# Substitutions in a nanobody against a bacterial GIY-YIG domain-containing protein

Target, the GIY-YIG domain-containing protein: MKSKKTAANKSWVVYLLRCNDNSIYTGCTNDIEKRLIAHSKGTASKYTRAKRPVKLLKISRHMNRKEAMRLEIEIKKMPKEKKIVALG

Starting nanobody, numbered sequentially along the chain: QVQLQESGGGLVQAGGSLRLSCAASGRAFGFWDMGWFRQAPGKEREFVAAIDSSGGSTKYVDSVKGRFTISRDNSKNTVYLEMNSLKPEDTAVYYCGAGPGIDTLINSVSQVRYWGQGTQVTVSS

In silico complex, binder last:
């Protein structure tokens, strides 16, 4: 049987965007394409809305929601130069 | 989700030319950096060329510089690889890949998020 509750819960990723001021935004989502569209429209975050256009830099491996939220918090605390490496 | 489909491969004589196409379906194509990769028999998949989401920046592996040109048409959701002056060592399955960054694609096949199915290019001597 290939269907598992745990497998269904591993749809989340953490991602990094480069903003127009060269700063790095960290977020997490279970639908990266929808989230990127929202960032481009200015409806995802006040931070990225003010700094459009944004460019996708990196996406993590898939994980569950709790793991993604924890990793997002950890990455946000890091210096800019360490964020890309730490995401994996 | 993004789906990628390569076309344009085939058999060609050394010195000849081919143009590969990669048609993308799905959302957010304009956010993805795109790359071409190849895998020769018995070898690891390797980077060939990449183009950023805007089309303004390109990178190539040294062995194809001056012979291959990557381009994209975001209105058609398509990436191209123009291959000229083909050599037998260019023989491989060519894959289109989508990922988050041009510099990331150059350095790591593992960072490719979406792969195409591949198209065979065979260059006879």
């Amino acid at each position: 049987m290939k269907s598992k509750k745990t497998a269904a819960n591993k749809s989340w990723v953490v991602y990094l965007l480069r903003c127009n001021d060269n700063s790095i935004y960290t977020g997490c989502t279970n639908d990266i394409e929808k989230r990127l569209i929202a960032h481009s429209k200015g409806t995802a975050s006040k931070y990225t809305r003010a700094k459009r256009p944004v460019k996708l830099l990196k996406i993590s491996r898939h994980m569950n929601r709790k793991e993604a939220m924890r990793l997002e918090i950890e990455i946000k605390k890091m210096p800019k130069e360490k964020k890309i490496v730490a995401l994996g | 989700q993004v789906q990628l489909q390569e076309s344009g491969g085939g058999l060609v004589q050394a010195g000849g030319s081919l143009r590969l196409s990669c048609a993308a379906s799905g959302r957010a194509f304009g956010f993805w950096d795109m790359g071409w990769f190849r895998q020769a028999p018995g070898k690891e998949r390797e980077f060939v060329a990449a183009i950023d989401s805007s089309g303004g920046s390109t990178k190539y592996v040294d062995s194809v510089k001056g012979r291959f040109t990557i381009s994209r048409d975001n209105s058609k959701n398509t990436v191209y690889l123009e291959m000229n002056s083909l050599k037998p060592e260019d023989t491989a399955v060519y894959y289109c890949g989508a990922g988050p960054g041009i510099d990331t694609l150059i350095n790591s096949v593992s960072q490719v998020r979406y792969w195409g199915q591949g198209t065979q290019v065979t260059v006879s001597s």

All structures and binding outcomes here are computed predictions, not measurements.

## A28N

Does predicted binding rise after A28N? No, it falls. In the starting design, A28 in the binder's CDR1 rests against target E33. With asparagine there, no reliable pose emerges, so its contacts are unknown. A larger, polar side chain may fit poorly so close to the target's helix. The starting design remains the running best.

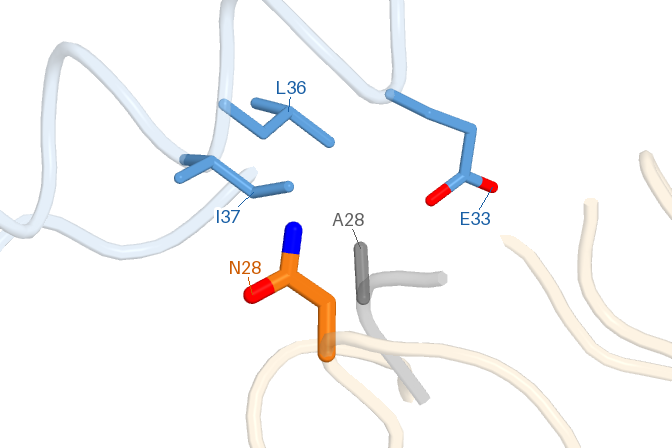
A28N near target E33, L36 and I37, with the old side chain in gray, the new one in orange and the target's residues in blue. Throughout, dashed lines are the polar contacts of just the one model drawn; the text goes by what most predictions agree on, which may be fewer bonds.

## F31R

Is the F31R mutant predicted to bind less well than the running best? No, comparable binding is predicted. The binder's F31, in CDR1, lies against target L36 and S40. Arginine trades that ring for a long, charged chain, and the mutant cannot be placed with confidence. The contacts therefore do not explain the tie, and F31 stays.

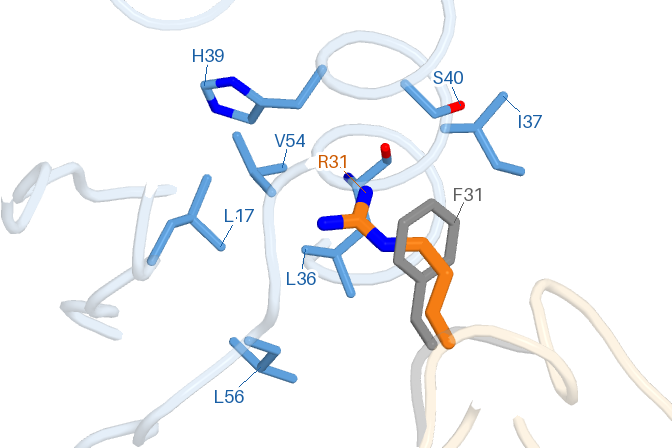
F31R, laid onto the earlier design's pose, near target L17, L36, H39, S40 and L56.

## P100F

Is the P100F mutant predicted to hold onto the target as well as before? No, it holds on less well in the prediction. P100 in CDR3 sits against L56 and K58 on a target strand, whereas the phenylalanine mutant has no dependable pose. Proline is compact and restricts the backbone, so a bulky ring could either crowd the strand or loosen the loop. The substitution is dropped.

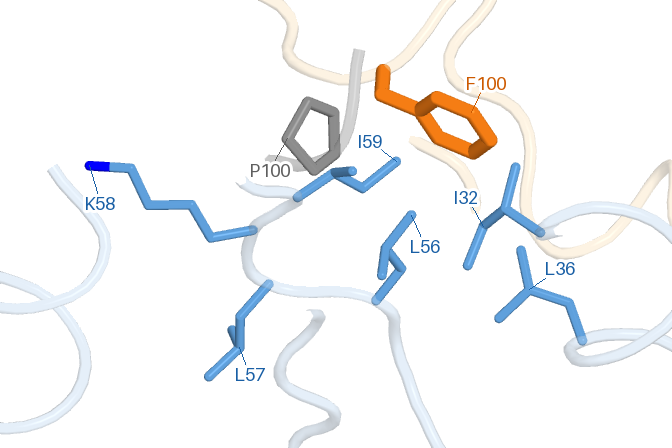
P100F near target L56, L57, K58 and I59.

## S110G

How does S110G change predicted affinity? It probably leaves it unchanged. Neither serine nor glycine at this CDR3 position keeps up any contact with the target, so losing the hydroxyl seems to cost the interface nothing. The starting design is still the running best.

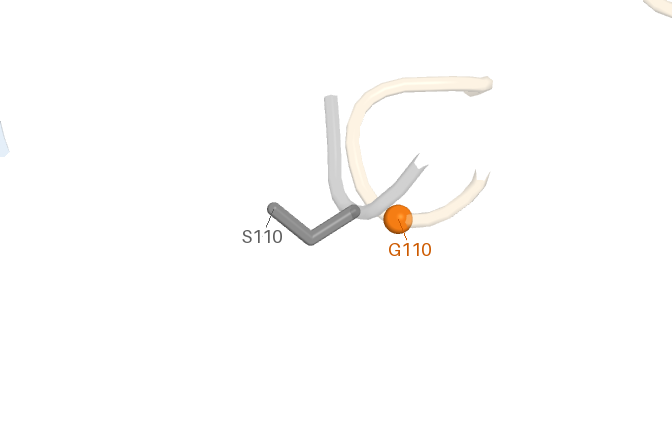
S110G, with no target residue close enough to be drawn.

## F31W

Does F31W weaken or strengthen the modelled association with the target? It strengthens it. Phenylalanine reaches only target L36 and S40. Tryptophan nestles against L17, L36, H39, V54, K55 and L56, and forms hydrogen bonds to S40 and the backbone of L36.

The larger ring system probably fills a mostly hydrophobic hollow between the target's helix and strands, while its ring NH offers a hydrogen bond donor that phenylalanine lacks. This mutant becomes the running best.

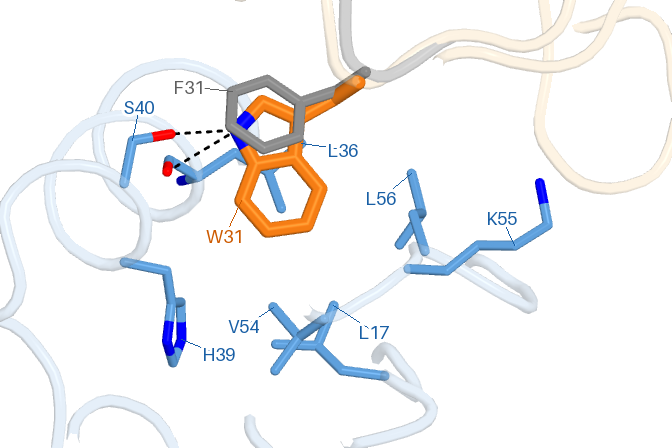
F31W among target L17, L36, H39, S40, V54, K55 and L56.

## G26Y

Is binding expected to rise after G26Y? No, it stays flat. G26 in CDR1 has no lasting contact with the target, while tyrosine leans on target E33. The binder's A28 backbone and W32 also gain hydrogen bonds to E33, and A28 meets target L36. However, the binder's R27 loses its salt bridge to target D31 and its contact with K34. The gains and losses may cancel, and G26 is retained.

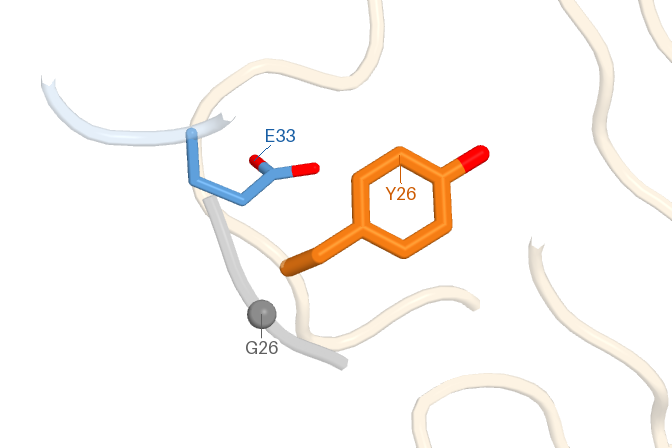
G26Y beside target E33.

## Y114I

Is the Y114I mutant predicted to bind less well than the running best? Yes, weaker binding is predicted. In the running best, Y114 in CDR3 only grazes target I32 and E33, and isoleucine grazes E33 alone. Elsewhere, the binder's R27 loses target D31 and K34 and comes close to the like charge of K41. New hydrogen bonds, from the binder's Q1 backbone to target E33 and from R113 to the target's S60 backbone, apparently do not compensate. The tyrosine may help position the binder more than its light contacts suggest, and it stays.

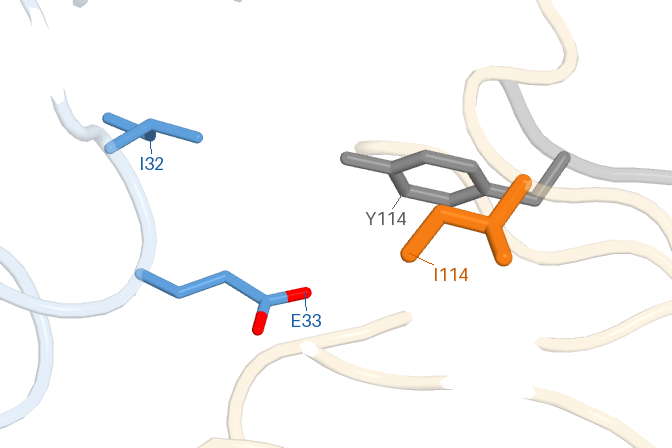
Y114I near target I32 and E33.

## W31F+R113Y

Is the W31F+R113Y mutant expected to hold onto the target as well as before? No, it is predicted to hold on less well. Returning to phenylalanine shrinks the contacts of position 31 to target L36 and S40 and removes both hydrogen bonds. In CDR3, Y113 keeps arginine's contact with target I59 and adds packing and a hydrogen bond with H62, although the binder's P100 loses I59.

Since F31W helps on its own, its reversal is the likely cost, while the separate effect of R113Y is unknown. Neither substitution is kept.

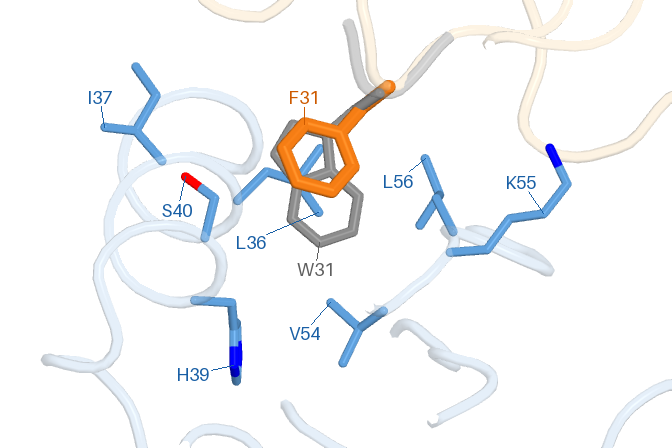
W31F near target L36, H39, S40, V54, K55 and L56.

## W31S

What does W31S do to predicted affinity? It probably lowers it sharply. The mutant yields no trustworthy pose. Serine can form hydrogen bonds, but it is presumably far too small to span the hollow that tryptophan occupies between target L17, L36, H39 and L56. W31 remains in the running best.

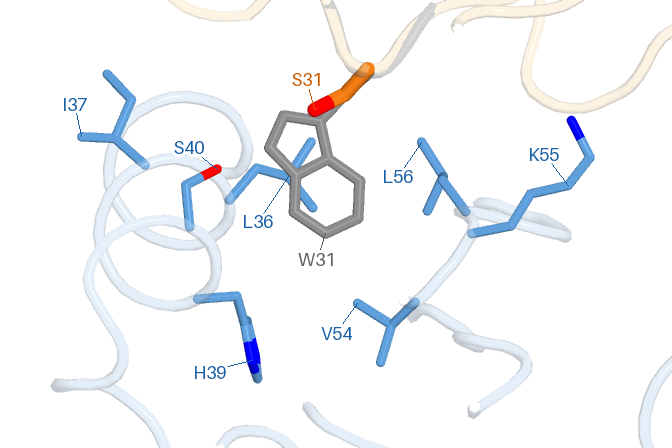
W31S, laid onto the earlier design's pose, near target L36, H39, S40, V54 and L56.

## Y114L

Is Y114L predicted to weaken or strengthen the association? It weakens it in the prediction. Tyrosine's light touch on target I32 and E33 gives way to a leucine with no persistent contact, and the binder's R27 again loses target D31 and K34. With both isoleucine and leucine falling short, hydrophobicity alone seems insufficient here, and tyrosine's reach or hydroxyl may be what counts. Y114 is retained.

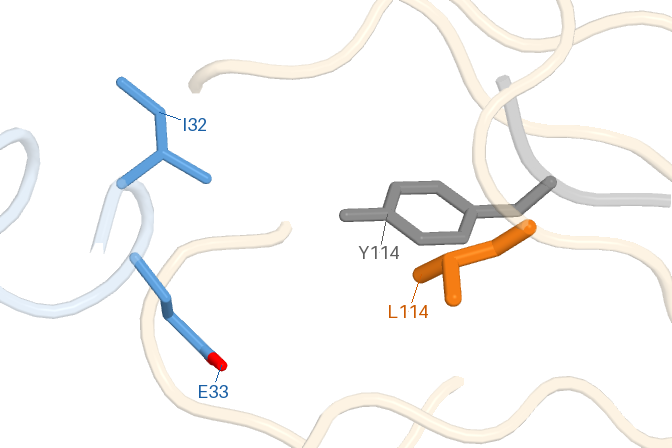
Y114L near target I32 and E33.

## R27F+A28T

Does computed binding rise after R27F+A28T? No, it falls steeply. In the running best, R27 in CDR1 forms a salt bridge with target D31 and lies along E33, K34 and I37, while A28 touches E33. The double mutant has no reliable pose. An aromatic ring at 27 or a branched side chain at 28 could disturb the loop's fit against the helix, but their effects cannot be separated. Both are discarded.

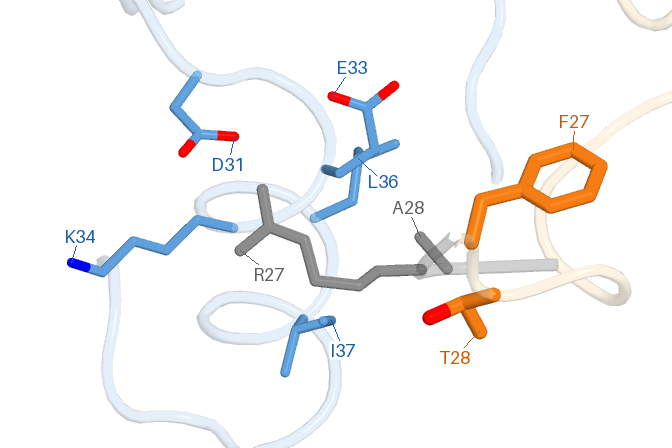
R27F+A28T near target D31, E33, K34, L36 and I37.

## R27I

Would the R27I mutant be predicted to bind less well than the running best? No, better binding is predicted. Isoleucine gives up arginine's salt bridge to target D31 and its packing along the helix, and only brushes E33. Around it, the binder's framework residue V2 now meets target E33, and both the A28 backbone and W32 form hydrogen bonds to that glutamate. The binder's D33 loses its salt bridge to target K55, and P100 and R113 lose contact with I59.

The contacts explain the gain only in part. A shorter, neutral side chain may let CDR1 settle around E33, and it removes a positive charge from beside target K34. R27I joins F31W in the running best.

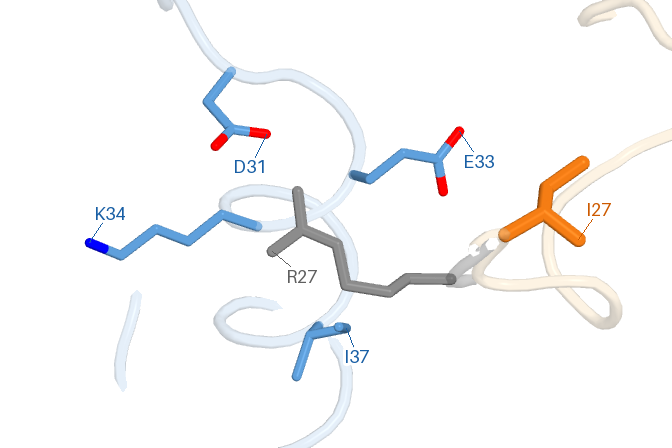
R27I near target D31, E33, K34 and I37.

## G26L+P100Y

Is the G26L+P100Y mutant expected to hold on as well as before? No, it is expected to hold on far less well. G26 only skims target E33 and P100 rests on L56 and K58, but with both replaced the binder cannot be confidently positioned. The result echoes P100F and would fit a poor tolerance for aromatic rings at 100, though G26L may contribute too. The running best is unchanged.

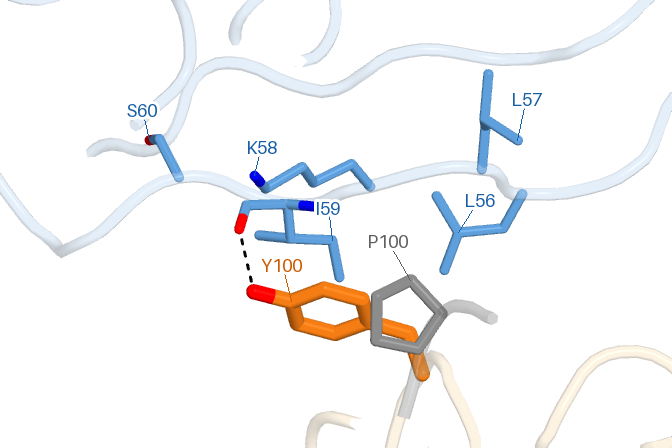
P100Y near target L56, L57, K58, I59 and S60.

## Y114D

How does Y114D change modelled affinity? It probably lowers it greatly. In the current running best, Y114 lies against target E33 and forms a hydrogen bond to it. Aspartate makes no stable contact. The binder's R113 picks up a salt bridge to E33 and W32 meets target I32, but these do not rescue the mutant. As with isoleucine and leucine, losing tyrosine's reach and hydroxyl is a plausible cause, perhaps worsened here by a negative charge near E33. Y114 stays.

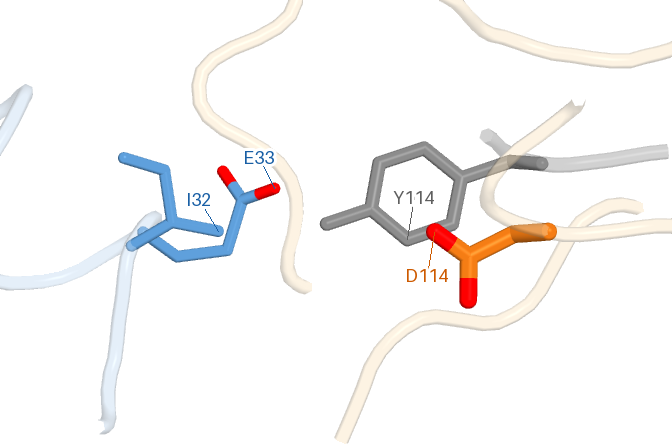
Y114D near target I32 and E33.

## W32Y+S53N

Does W32Y+S53N weaken or strengthen the predicted association? It strengthens it. In CDR1, Y32 preserves tryptophan's hydrogen bond to target E33 and its packing against E33, L36, L56 and I59. In CDR2, serine's faint contact with target K55 becomes a hydrogen bond from N53. K55 also regains its salt bridge with the binder's D33 while losing one with D52. The binder's A28 gains contact with target L36, and P100 with L57.

Asparagine's longer reach may suit the lysine, and the smaller ring at 32 may allow a closer fit, but neither substitution can be credited alone. Both enter the running best.

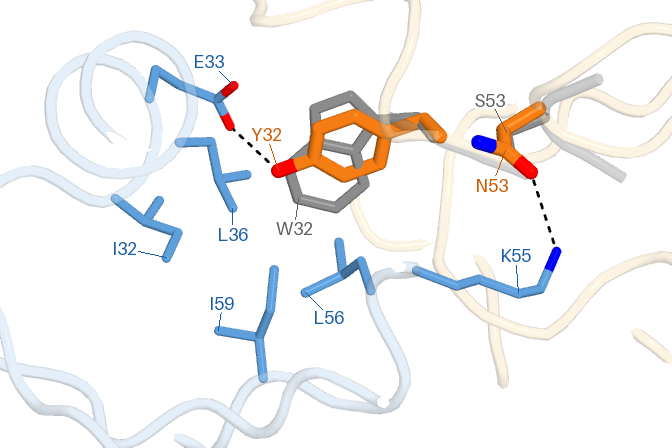
W32Y+S53N near target I32, E33, L36, K55, L56 and I59.

## Y32K

Does predicted binding rise after Y32K? No, it drops heavily. Lysine forms a salt bridge with target E33, but of tyrosine's hydrophobic partners it keeps only L56, losing L36 and I59. The binder's V2 also loses E33, and its D33 loses target K55. Tryptophan and tyrosine both cover this patch, which suggests that a broad aromatic face is worth more than a charge pair. Y32 is kept.

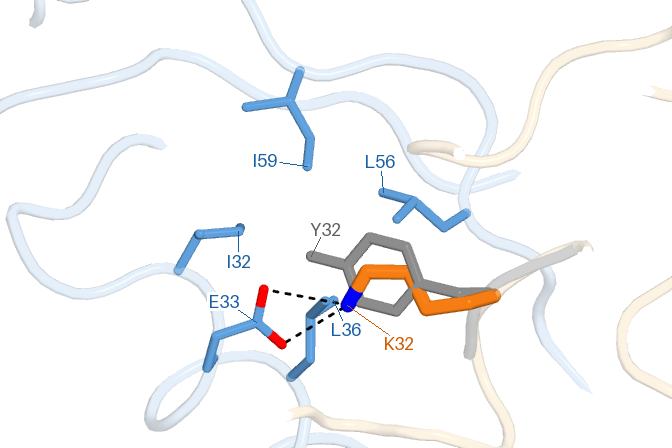
Y32K near target I32, E33, L36, L56 and I59.

## A28L+D33A

Is the A28L+D33A mutant predicted to bind less well than the running best? Yes, much weaker binding is expected. Leucine at 28 still touches target L36 but lacks the backbone hydrogen bond to E33. Alanine at 33, also in CDR1, loses the salt bridge to target K55. The binder's V2 leaves E33, and W31 loses L17 and its hydrogen bond to the L36 backbone, though it gains packing with S40. The loop seems to shift and partly unseat the tryptophan, and either substitution could be responsible. Neither is carried forward.

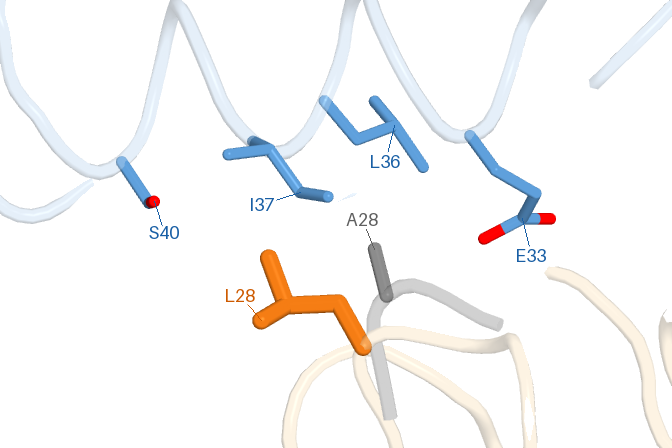
A28L near target E33, L36, I37 and S40.

## What the target wants from a binder

The best design overall is R27I+F31W+W32Y+S53N. It has a confidently modelled interface and is predicted to bind far better than the starting nanobody.

Its sequence: QVQLQESGGGLVQAGGSLRLSCAASGIAFGWYDMGWFRQAPGKEREFVAAIDNSGGSTKYVDSVKGRFTISRDNSKNTVYLEMNSLKPEDTAVYYCGAGPGIDTLINSVSQVRYWGQGTQVTVSS

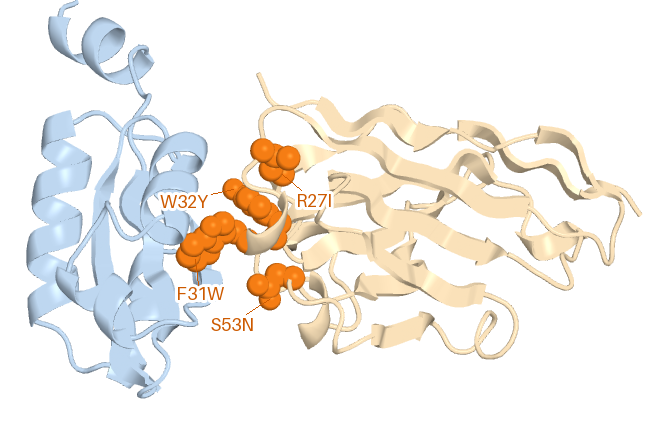
The whole final complex, with the target in pale blue, the binder in pale orange and the side chains that differ from the start as orange spheres.

The predictions favor an interface led by two aromatic residues in CDR1. Position 31 does best with tryptophan, which packs among target L17, L36, H39, V54, K55 and L56 and forms hydrogen bonds to S40 and the L36 backbone. Position 32 suits tyrosine or tryptophan, covering target L36, L56 and I59 while forming a hydrogen bond to E33.

Two charged target residues organize the polar contacts. E33 is best served by neutral partners: hydrogen bonds from the binder's Y32, Y114 and A28 backbone, with V2 alongside. K55 pairs with the binder's D33 and N53. In CDR3, compact P100 lies along target L56, L57 and K58, and R113 rests on I59. At position 27, isoleucine is favored over arginine despite the lost salt bridge.

The predictions argue against shrinking W31, putting lysine at 32, replacing Y114 with an aliphatic or acidic residue, or placing an aromatic ring at 100. Every mutant that enlarges A28 also fares worse, though only A28N isolates that position. A new salt bridge to target E33 does not make up for a lost aromatic side chain in either mutant that forms one.